# Shaping a nanobody against a halobacterial Tfx protein

Target, a DNA binding protein Tfx C-terminal domain-containing protein from Halobacteria (possibly one domain of it): MSRANVSSVEASARDNVERAKETVAFAEALSAPVRVEIPAGTDLYDAPQRVYDACDEAGVKVSQTAPDLMKTIGERAGDAVYGREVRERLLVTVAADGRIRVR

Starting nanobody: QVQLVQSGGGLVQAGGSLRLSCAASVRFSDIFDMGWYRQAPGKQRELVADINFKGRTKYADSGKGRFTISRDNAKNTVYLQMNRLKPEDTAVYYCHALLFESPDAEAWGQGTQVTVSS

The two are predicted to dock like this:
Amino acid sequence: MSRANVSSVEASARDNVERAKETVAFAEALSAPVRVEIPAGTDLYDAPQRVYDACDEAGVKVSQTAPDLMKTIGERAGDAVYGREVRERLLVTVAADGRIRVR
Amino acid sequence: QVQLVQSGGGLVQAGGSLRLSCAASVRFSDIFDMGWYRQAPGKQRELVADINFKGRTKYADSGKGRFTISRDNAKNTVYLQMNRLKPEDTAVYYCHALLFESPDAEAWGQGTQVTVSS
């Protein structure tokens, strides 16, 4: 192999690494959290179905049961959930690993 | 099926105190809220106090300042401490629990008589 061929192979390897990094970054963006709004006035018992519907549309599997989701949403929403009522609009996000955030 | 087993109650003179207990057959992690209702003869059953899964308590005006609800998660039991009892507190007291499972998943205790003599 000539010197030019070795340099070309090294340049190709660096390009492959950069494309792999870009592919990983793109894949991570595609796996961004599922976003679902829960409107004010929602019965907390109905909130899990909204999460399931949004996750189904995005092809994201949710392993938590409806009781577990209800508990998590109710606990993390603070005073925005009172009794069974969602008093203020909530934004629920679900990561690809199933982690739930409530804003 | 959730079973609620009540204890406590009985006859007490006005000004006295009683503590009601209610043990659940399920863990509190399954319970949305739990508490106490009462029913005097000829009256509708009314809320006395409850405590929800977030630890938030709610009291009816009739017992506010005199009654305290608390829970012991390790024993799956709620308590109603009733102080400065009055004859109008005379009623059958029922434990109630609502589960996370569904809005129809609720249970009632067997009831215990509280009688406050003047």
């Amino acid at each position: 192999m000539s010197r030019a061929n070795v340099s070309s192979v090294e340049a190709s390897a660096r390009d492959n690494v950069e494309r792999a990094k870009e592919t990983v970054a793109f894949a991570e963006a595609l796996s961004a959290p599922v976003r679902v709004e829960i409107p004010a006035g929602t019965d907390l018992y109905d909130a899990p179905q909204r999460v399931y519907d949004a996750c189904d549309e995005a092809g994201v599997k949710v392993s938590q049961t409806a009781p577990d989701l209800m508990k998590t949403i109710g606990e993390r929403a603070g005073d925005a959930v009172y009794g069974r009522e969602v008093r203020e609009r909530l934004l629920v996000t679900v990561a690809a690993d199933g982690r739930i955030r409530v804003r | 099926q959730v079973q609620l087993v009540q204890s406590g109650g009985g006859l007490v003179q006005a000004g006295g105190s009683l503590r009601l207990s209610c043990a659940a057959s399920v863990r509190f992690s399954d319970i949305f809220d739990m508490g106490w209702y009462r029913q005097a003869p000829g009256k509708q059953r009314e809320l006395v106090a409850d405590i929800n899964f977030k630890g938030r308590t709610k009291y009816a005006d009739s017992g506010k300042g005199r009654f305290t609800i608390s829970r012991d998660n390790a024993k799956n039991t709620v308590y109603l401490q009733m102080n400065r009892l009055k004859p109008e507190d005379t009623a059958v007291y029922y434990c109630h629990a609502l589960l996370f499972e569904s809005p129809d998943a609720e249970a009632w205790g067997q009831g215990t008589q509280v009688t406050v003599s003047s």

The target site combines helical residues (Leu44, Tyr45, Pro67, Met70, Lys71, Gly74, Glu75) with loop residues (Gly78, Val81, Tyr82, Gly83, Arg84, Arg87). Numbering is sequential along each chain, with no antibody scheme. All structures and effects here are predicted, and none is measured. Mutations are always in the nanobody, and each variant is built on and compared with the current lead, initially the starting design.

## 1. R56S

Problem: Arg56 in CDR2 packs on target Tyr82. What does R56S do?

Solution: Predicted binding is greatly improved, making this the current lead. Ser56 has no steady target contact, so contacts alone do not explain the gain. Shedding bulk or positive charge may help.

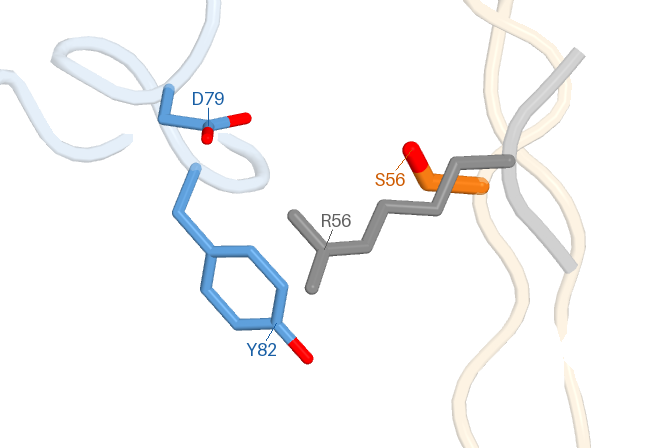
R56S near target Asp79 and Tyr82, with the old side chain gray, the new one orange and target residues blue. Throughout, dashed lines are the polar contacts of just the one model drawn; the text counts only contacts that most of the models share.

## 2. F53N+S102M

Problem: Phe53 in CDR2 rests on target Lys71, Gly74 and Glu75, while Ser102 in CDR3 grazes target Tyr45. How does F53N+S102M fare?

Solution: It is predicted to bind far more weakly, with no reliable pose. Losing the ring, enlarging residue 102, or both could be responsible.

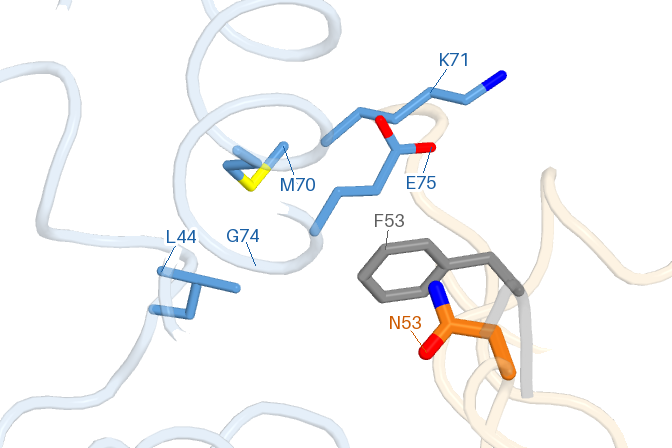
F53N with target Lys71, Gly74 and Glu75.

## 3. S29D+F32Y

Problem: In CDR1, Ser29 makes a backbone hydrogen bond with target Lys71, and Phe32 packs on target Leu44, Tyr45, Met70, Gly83 and Arg84. What follows from S29D+F32Y?

Solution: Predicted binding is essentially unchanged, and the current lead stays. Those contacts persist, and Tyr32 adds a hydrogen bond to the Gly83 backbone, which may merely repay the cost of taking its hydroxyl out of water.

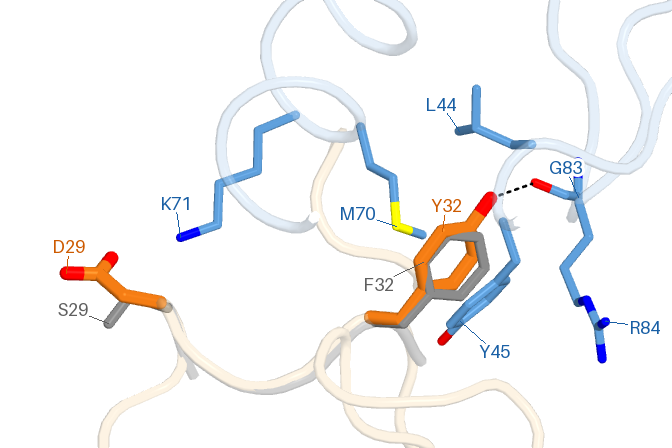
S29D+F32Y with target Tyr45, Lys71 and Gly83.

## 4. S102L

Problem: Ser102 only brushes target Tyr45. What happens with S102L alone?

Solution: Predicted binding is sharply reduced, and no dependable pose emerges. A small side chain may be needed here for fit or loop shape.

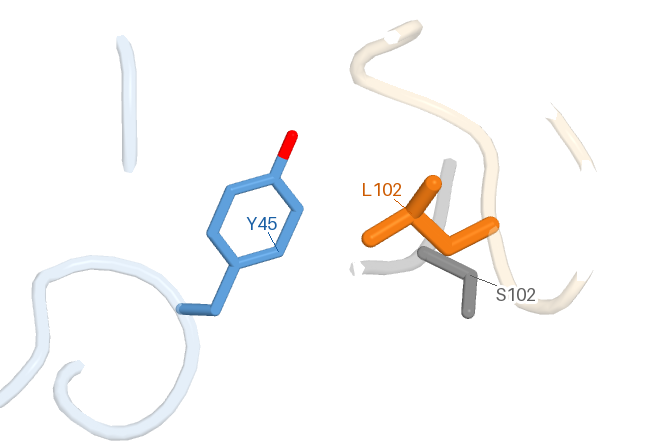
S102L near target Tyr45, overlaid on the earlier design's pose.

## 5. D33Q

Problem: Asp33 in CDR1 makes no lasting target contact. Does D33Q matter?

Solution: The variant is predicted to bind more weakly. Gln33 makes no lasting contact either, leaving the loss unexplained.

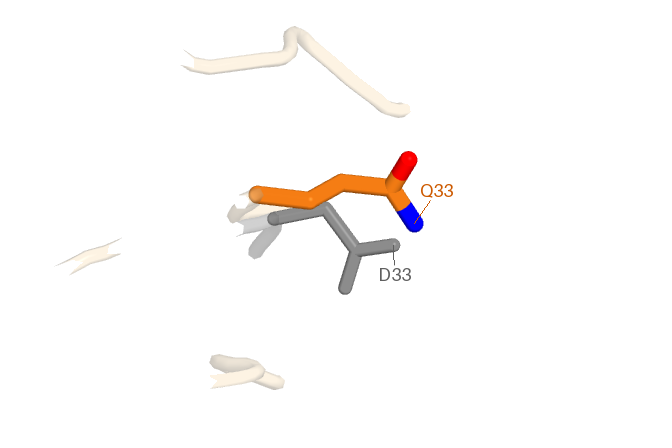
D33Q, with no target residue close enough to draw.

## 6. L98G+F100W

Problem: In CDR3, Leu98 lies against target Tyr45, and Phe100 against target Pro67, Met70 and Lys71. What does L98G+F100W bring?

Solution: Predicted binding is much reduced, and the pose becomes uncertain. Glycine could loosen the loop, or tryptophan could crowd the helix.

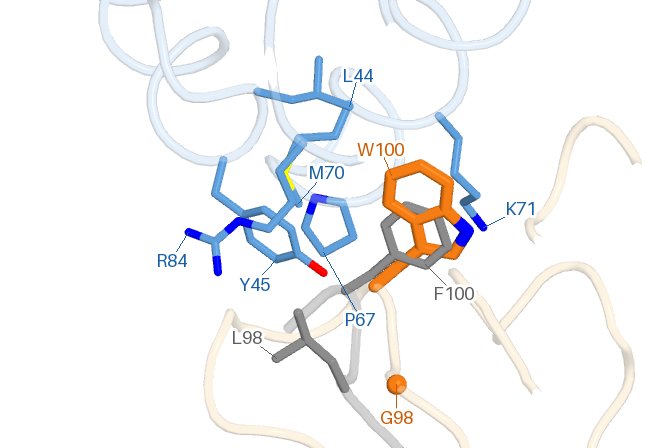
L98G+F100W with target Tyr45, Pro67, Met70 and Lys71.

## 7. F100Q+S102N

Problem: Phe100 covers target Pro67, Met70 and Lys71, and Ser102 skims target Tyr45. How does the polar pair F100Q+S102N compare?

Solution: It is predicted to bind far more weakly and cannot be placed reliably. Glutamine probably suits this largely nonpolar patch poorly, though enlarging residue 102 might suffice.

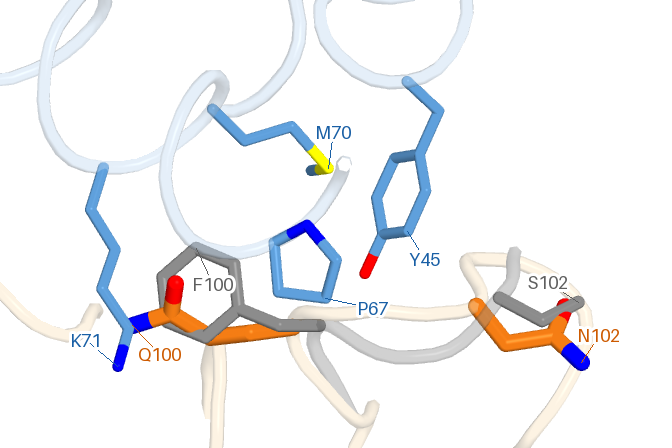
F100Q+S102N near target Tyr45 and Met70, overlaid on the earlier design's pose.

## 8. F32Y+T57G

Problem: Phe32 sits among target Leu44, Tyr45, Met70, Gly83 and Arg84, while Thr57 in CDR2 has no steady target contact. What about F32Y+T57G?

Solution: Predicted binding is greatly reduced. Tyr32 makes the same contacts as in variant 3, and Gly57 makes no steady ones. Since tyrosine is tolerated in that variant, suspicion falls on glycine loosening CDR2.

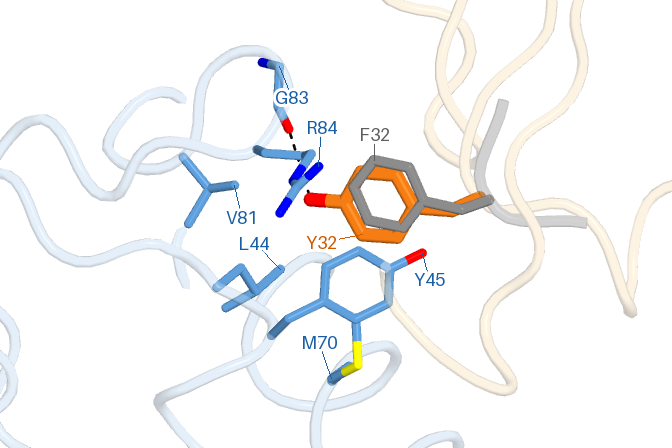
F32Y with target Tyr45, Gly83 and Arg84.

## 9. F32Q+F100W

Problem: Phe32 and Phe100 both touch target Met70 and the surface around it. What is the effect of F32Q+F100W?

Solution: The variant is predicted to bind much more weakly, without a trustworthy pose. Either lost nonpolar packing at 32 or extra bulk at 100 could explain this.

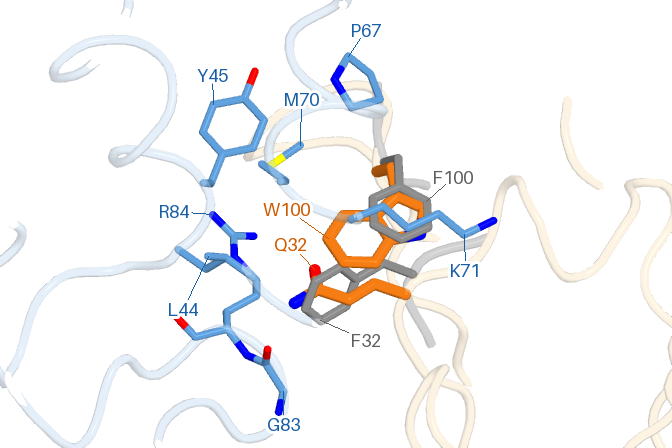
F32Q+F100W with target Tyr45, Pro67 and Met70.

## 10. F32L

Problem: Phe32 reaches target Leu44, Tyr45, Met70, Gly83 and Arg84. What does the smaller leucine of F32L do?

Solution: Predicted binding is about the same, so the current lead stands. Leu32 keeps only Tyr45, Gly83 and Arg84. Nanobody Lys54 loses its hydrogen bond to the target Val81 backbone, and nanobody Leu98 leaves Tyr45. Meanwhile, nanobody Asp50 hydrogen-bonds to target Tyr82 and nanobody Asn52 packs on it, apparently balancing the losses.

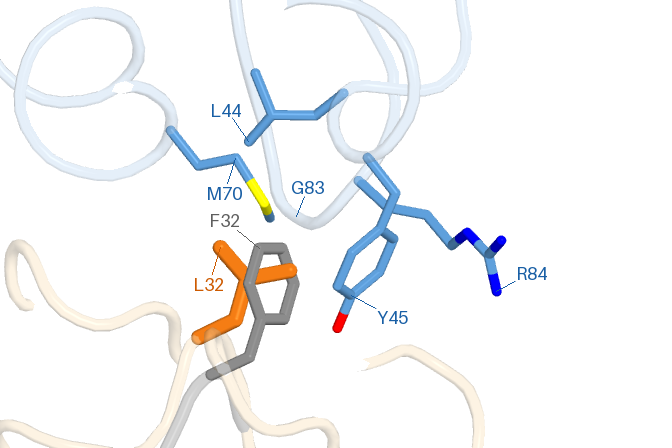
F32L with target Leu44, Tyr45, Met70, Gly83 and Arg84.

## 11. F53Y+L98F

Problem: Phe53 contacts target Lys71, Gly74 and Glu75, and Leu98 contacts target Tyr45. How does F53Y+L98F perform?

Solution: Predicted binding is greatly reduced. Tyr53 loses Lys71, Phe98 hardly reaches Tyr45, and nanobody Phe32 loses Tyr45 too. The larger side chains may unsettle the fit.

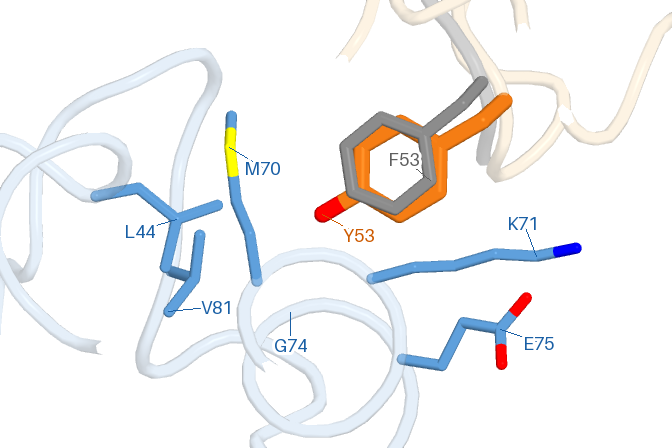
F53Y with target Lys71, Gly74 and Glu75.

## 12. F53Y+P103L

Problem: Phe53 lies on target Lys71, Gly74 and Glu75, and Pro103 in CDR3 on target Tyr45. What results from F53Y+P103L?

Solution: It is predicted to bind far more weakly, with no convincing pose. The added hydroxyl may fit badly, or CDR3 may need proline's rigidity.

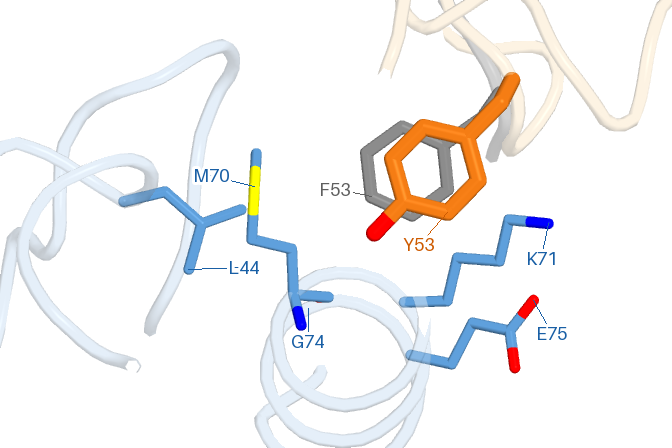
F53Y near target Lys71, Gly74 and Glu75, overlaid on the earlier design's pose.

## 13. F100Y+P103A

Problem: Phe100 meets target Pro67, Met70 and Lys71, and Pro103 meets target Tyr45. Where does F100Y+P103A land?

Solution: Predicted binding is sharply reduced, and the placement is unreliable. Burying a hydroxyl and freeing the backbone are both plausible costs.

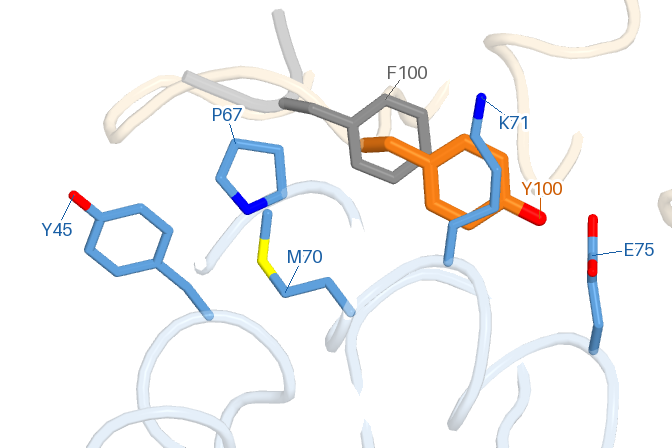
F100Y with target Pro67, Met70 and Lys71.

## 14. F32L+D33Q

Problem: Phe32 packs on target Leu44, Tyr45, Met70, Gly83 and Arg84, while Asp33 has no steady partner. What does combining F32L+D33Q do?

Solution: The pair is predicted to bind more tightly and becomes the current lead. Contacts shift much as in variant 10, but Gln33 now grazes Gly83 and target Tyr82, and nanobody Asp50 both packs on and hydrogen-bonds to Tyr82. Neither mutation helps alone, so leucine may permit a fit that glutamine can exploit.

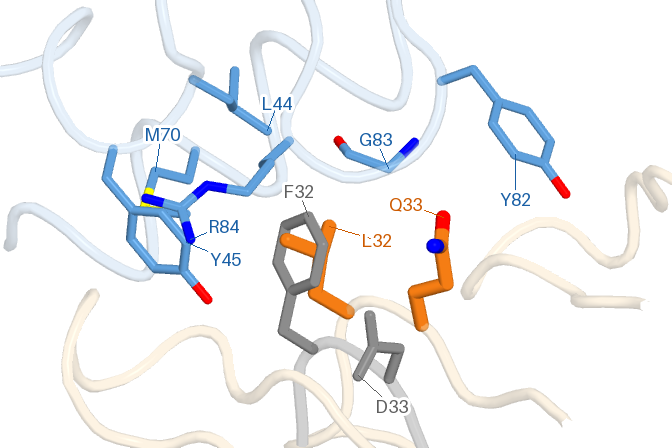
F32L+D33Q with target Tyr45, Tyr82, Gly83 and Arg84.

## 15. Q33S

Problem: Gln33 lightly touches target Tyr82 and Gly83. What changes with Q33S?

Solution: Predicted binding is reduced. Ser33 has no steady contact, nanobody Leu32 loses target Arg84, and nanobody Asp50 stops packing on Tyr82. Glutamine's length probably supports this arrangement.

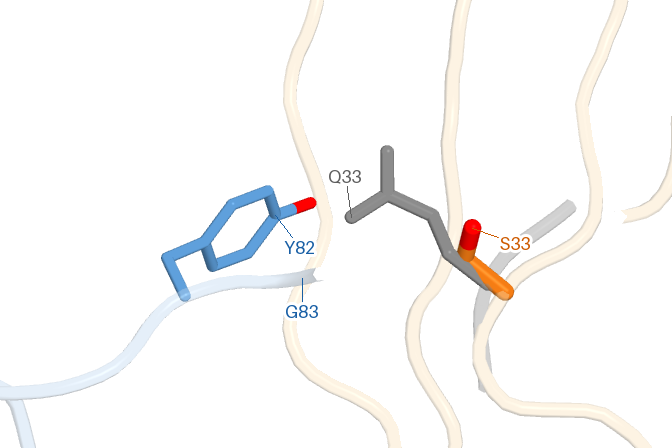
Q33S with target Tyr82 and Gly83.

## 16. T57P+K58E

Problem: Thr57 now grazes target Tyr82. Lys58 in CDR2 packs on Tyr82, makes a backbone hydrogen bond with it, and lies near target Arg87. What does T57P+K58E do?

Solution: Predicted binding is improved, and this becomes the current lead. Both positions keep their Tyr82 contacts, and Glu58 forms a salt bridge with Arg87, although nanobody Lys54 and Ser56 stop packing on target Gly74 and Tyr82, respectively. Turning repulsion into attraction plausibly helps, as might proline's stiffness, but neither mutation is tested alone.

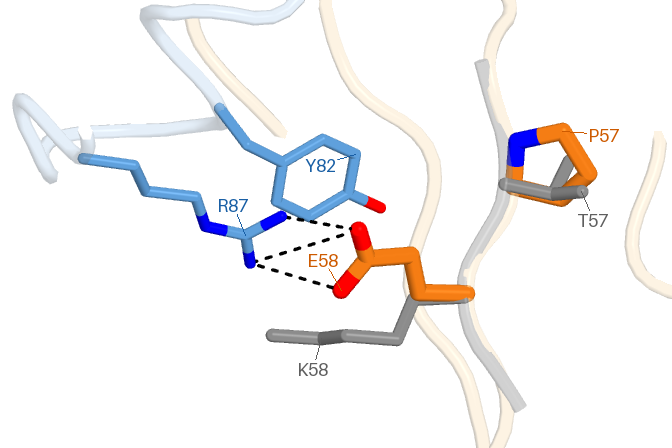
T57P+K58E with target Tyr82 and Arg87.

## The resulting design

The best design carries F32L+D33Q+R56S+T57P+K58E. It is predicted to bind far more tightly than the start, with a confidently modelled interface.

Final sequence: QVQLVQSGGGLVQAGGSLRLSCAASVRFSDILQMGWYRQAPGKQRELVADINFKGSPEYADSGKGRFTISRDNAKNTVYLQMNRLKPEDTAVYYCHALLFESPDAEAWGQGTQVTVSS

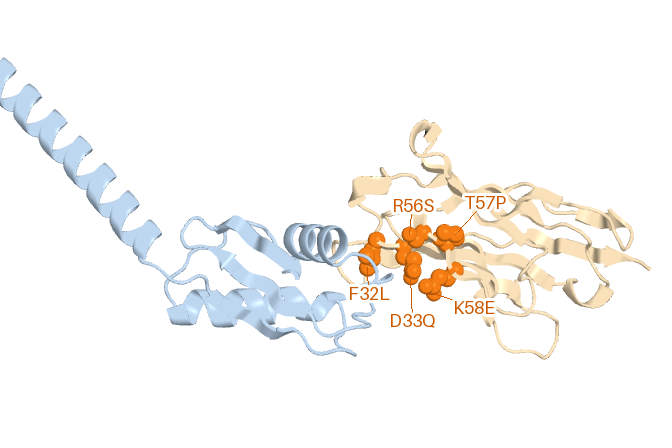
The final complex, with the target pale blue, the nanobody pale orange and changed side chains as orange spheres.

## What this target wants

On the target's helices, the predictions favor keeping nanobody Phe100 against Pro67, Met70 and Lys71, Phe53 against Gly74 and Glu75, and Pro103 against Tyr45. Replacements there are tested only in pairs, so each residue's importance is inferred. Backbone hydrogen bonds link nanobody Ser29 to target Lys71 and nanobody Leu99 to target Tyr45.

At the target's loops, the predictions favor nonpolar Leu32 together with the long, polar Gln33 near Gly83, while nanobody Leu98 packs on Arg84 and nanobody Lys54 hydrogen-bonds to the Gly74 and Gly78 backbones. Target Tyr82 is a hub for nanobody Asp50, Asn52, Ser56 and Glu58. A small residue at 56 is favored, as is rigid Pro57 paired with an acid at 58 facing target Arg87.

The predictions argue against arginine at 56 and enlarging Ser102 and, less directly, against glycine at 57 or replacing Leu98.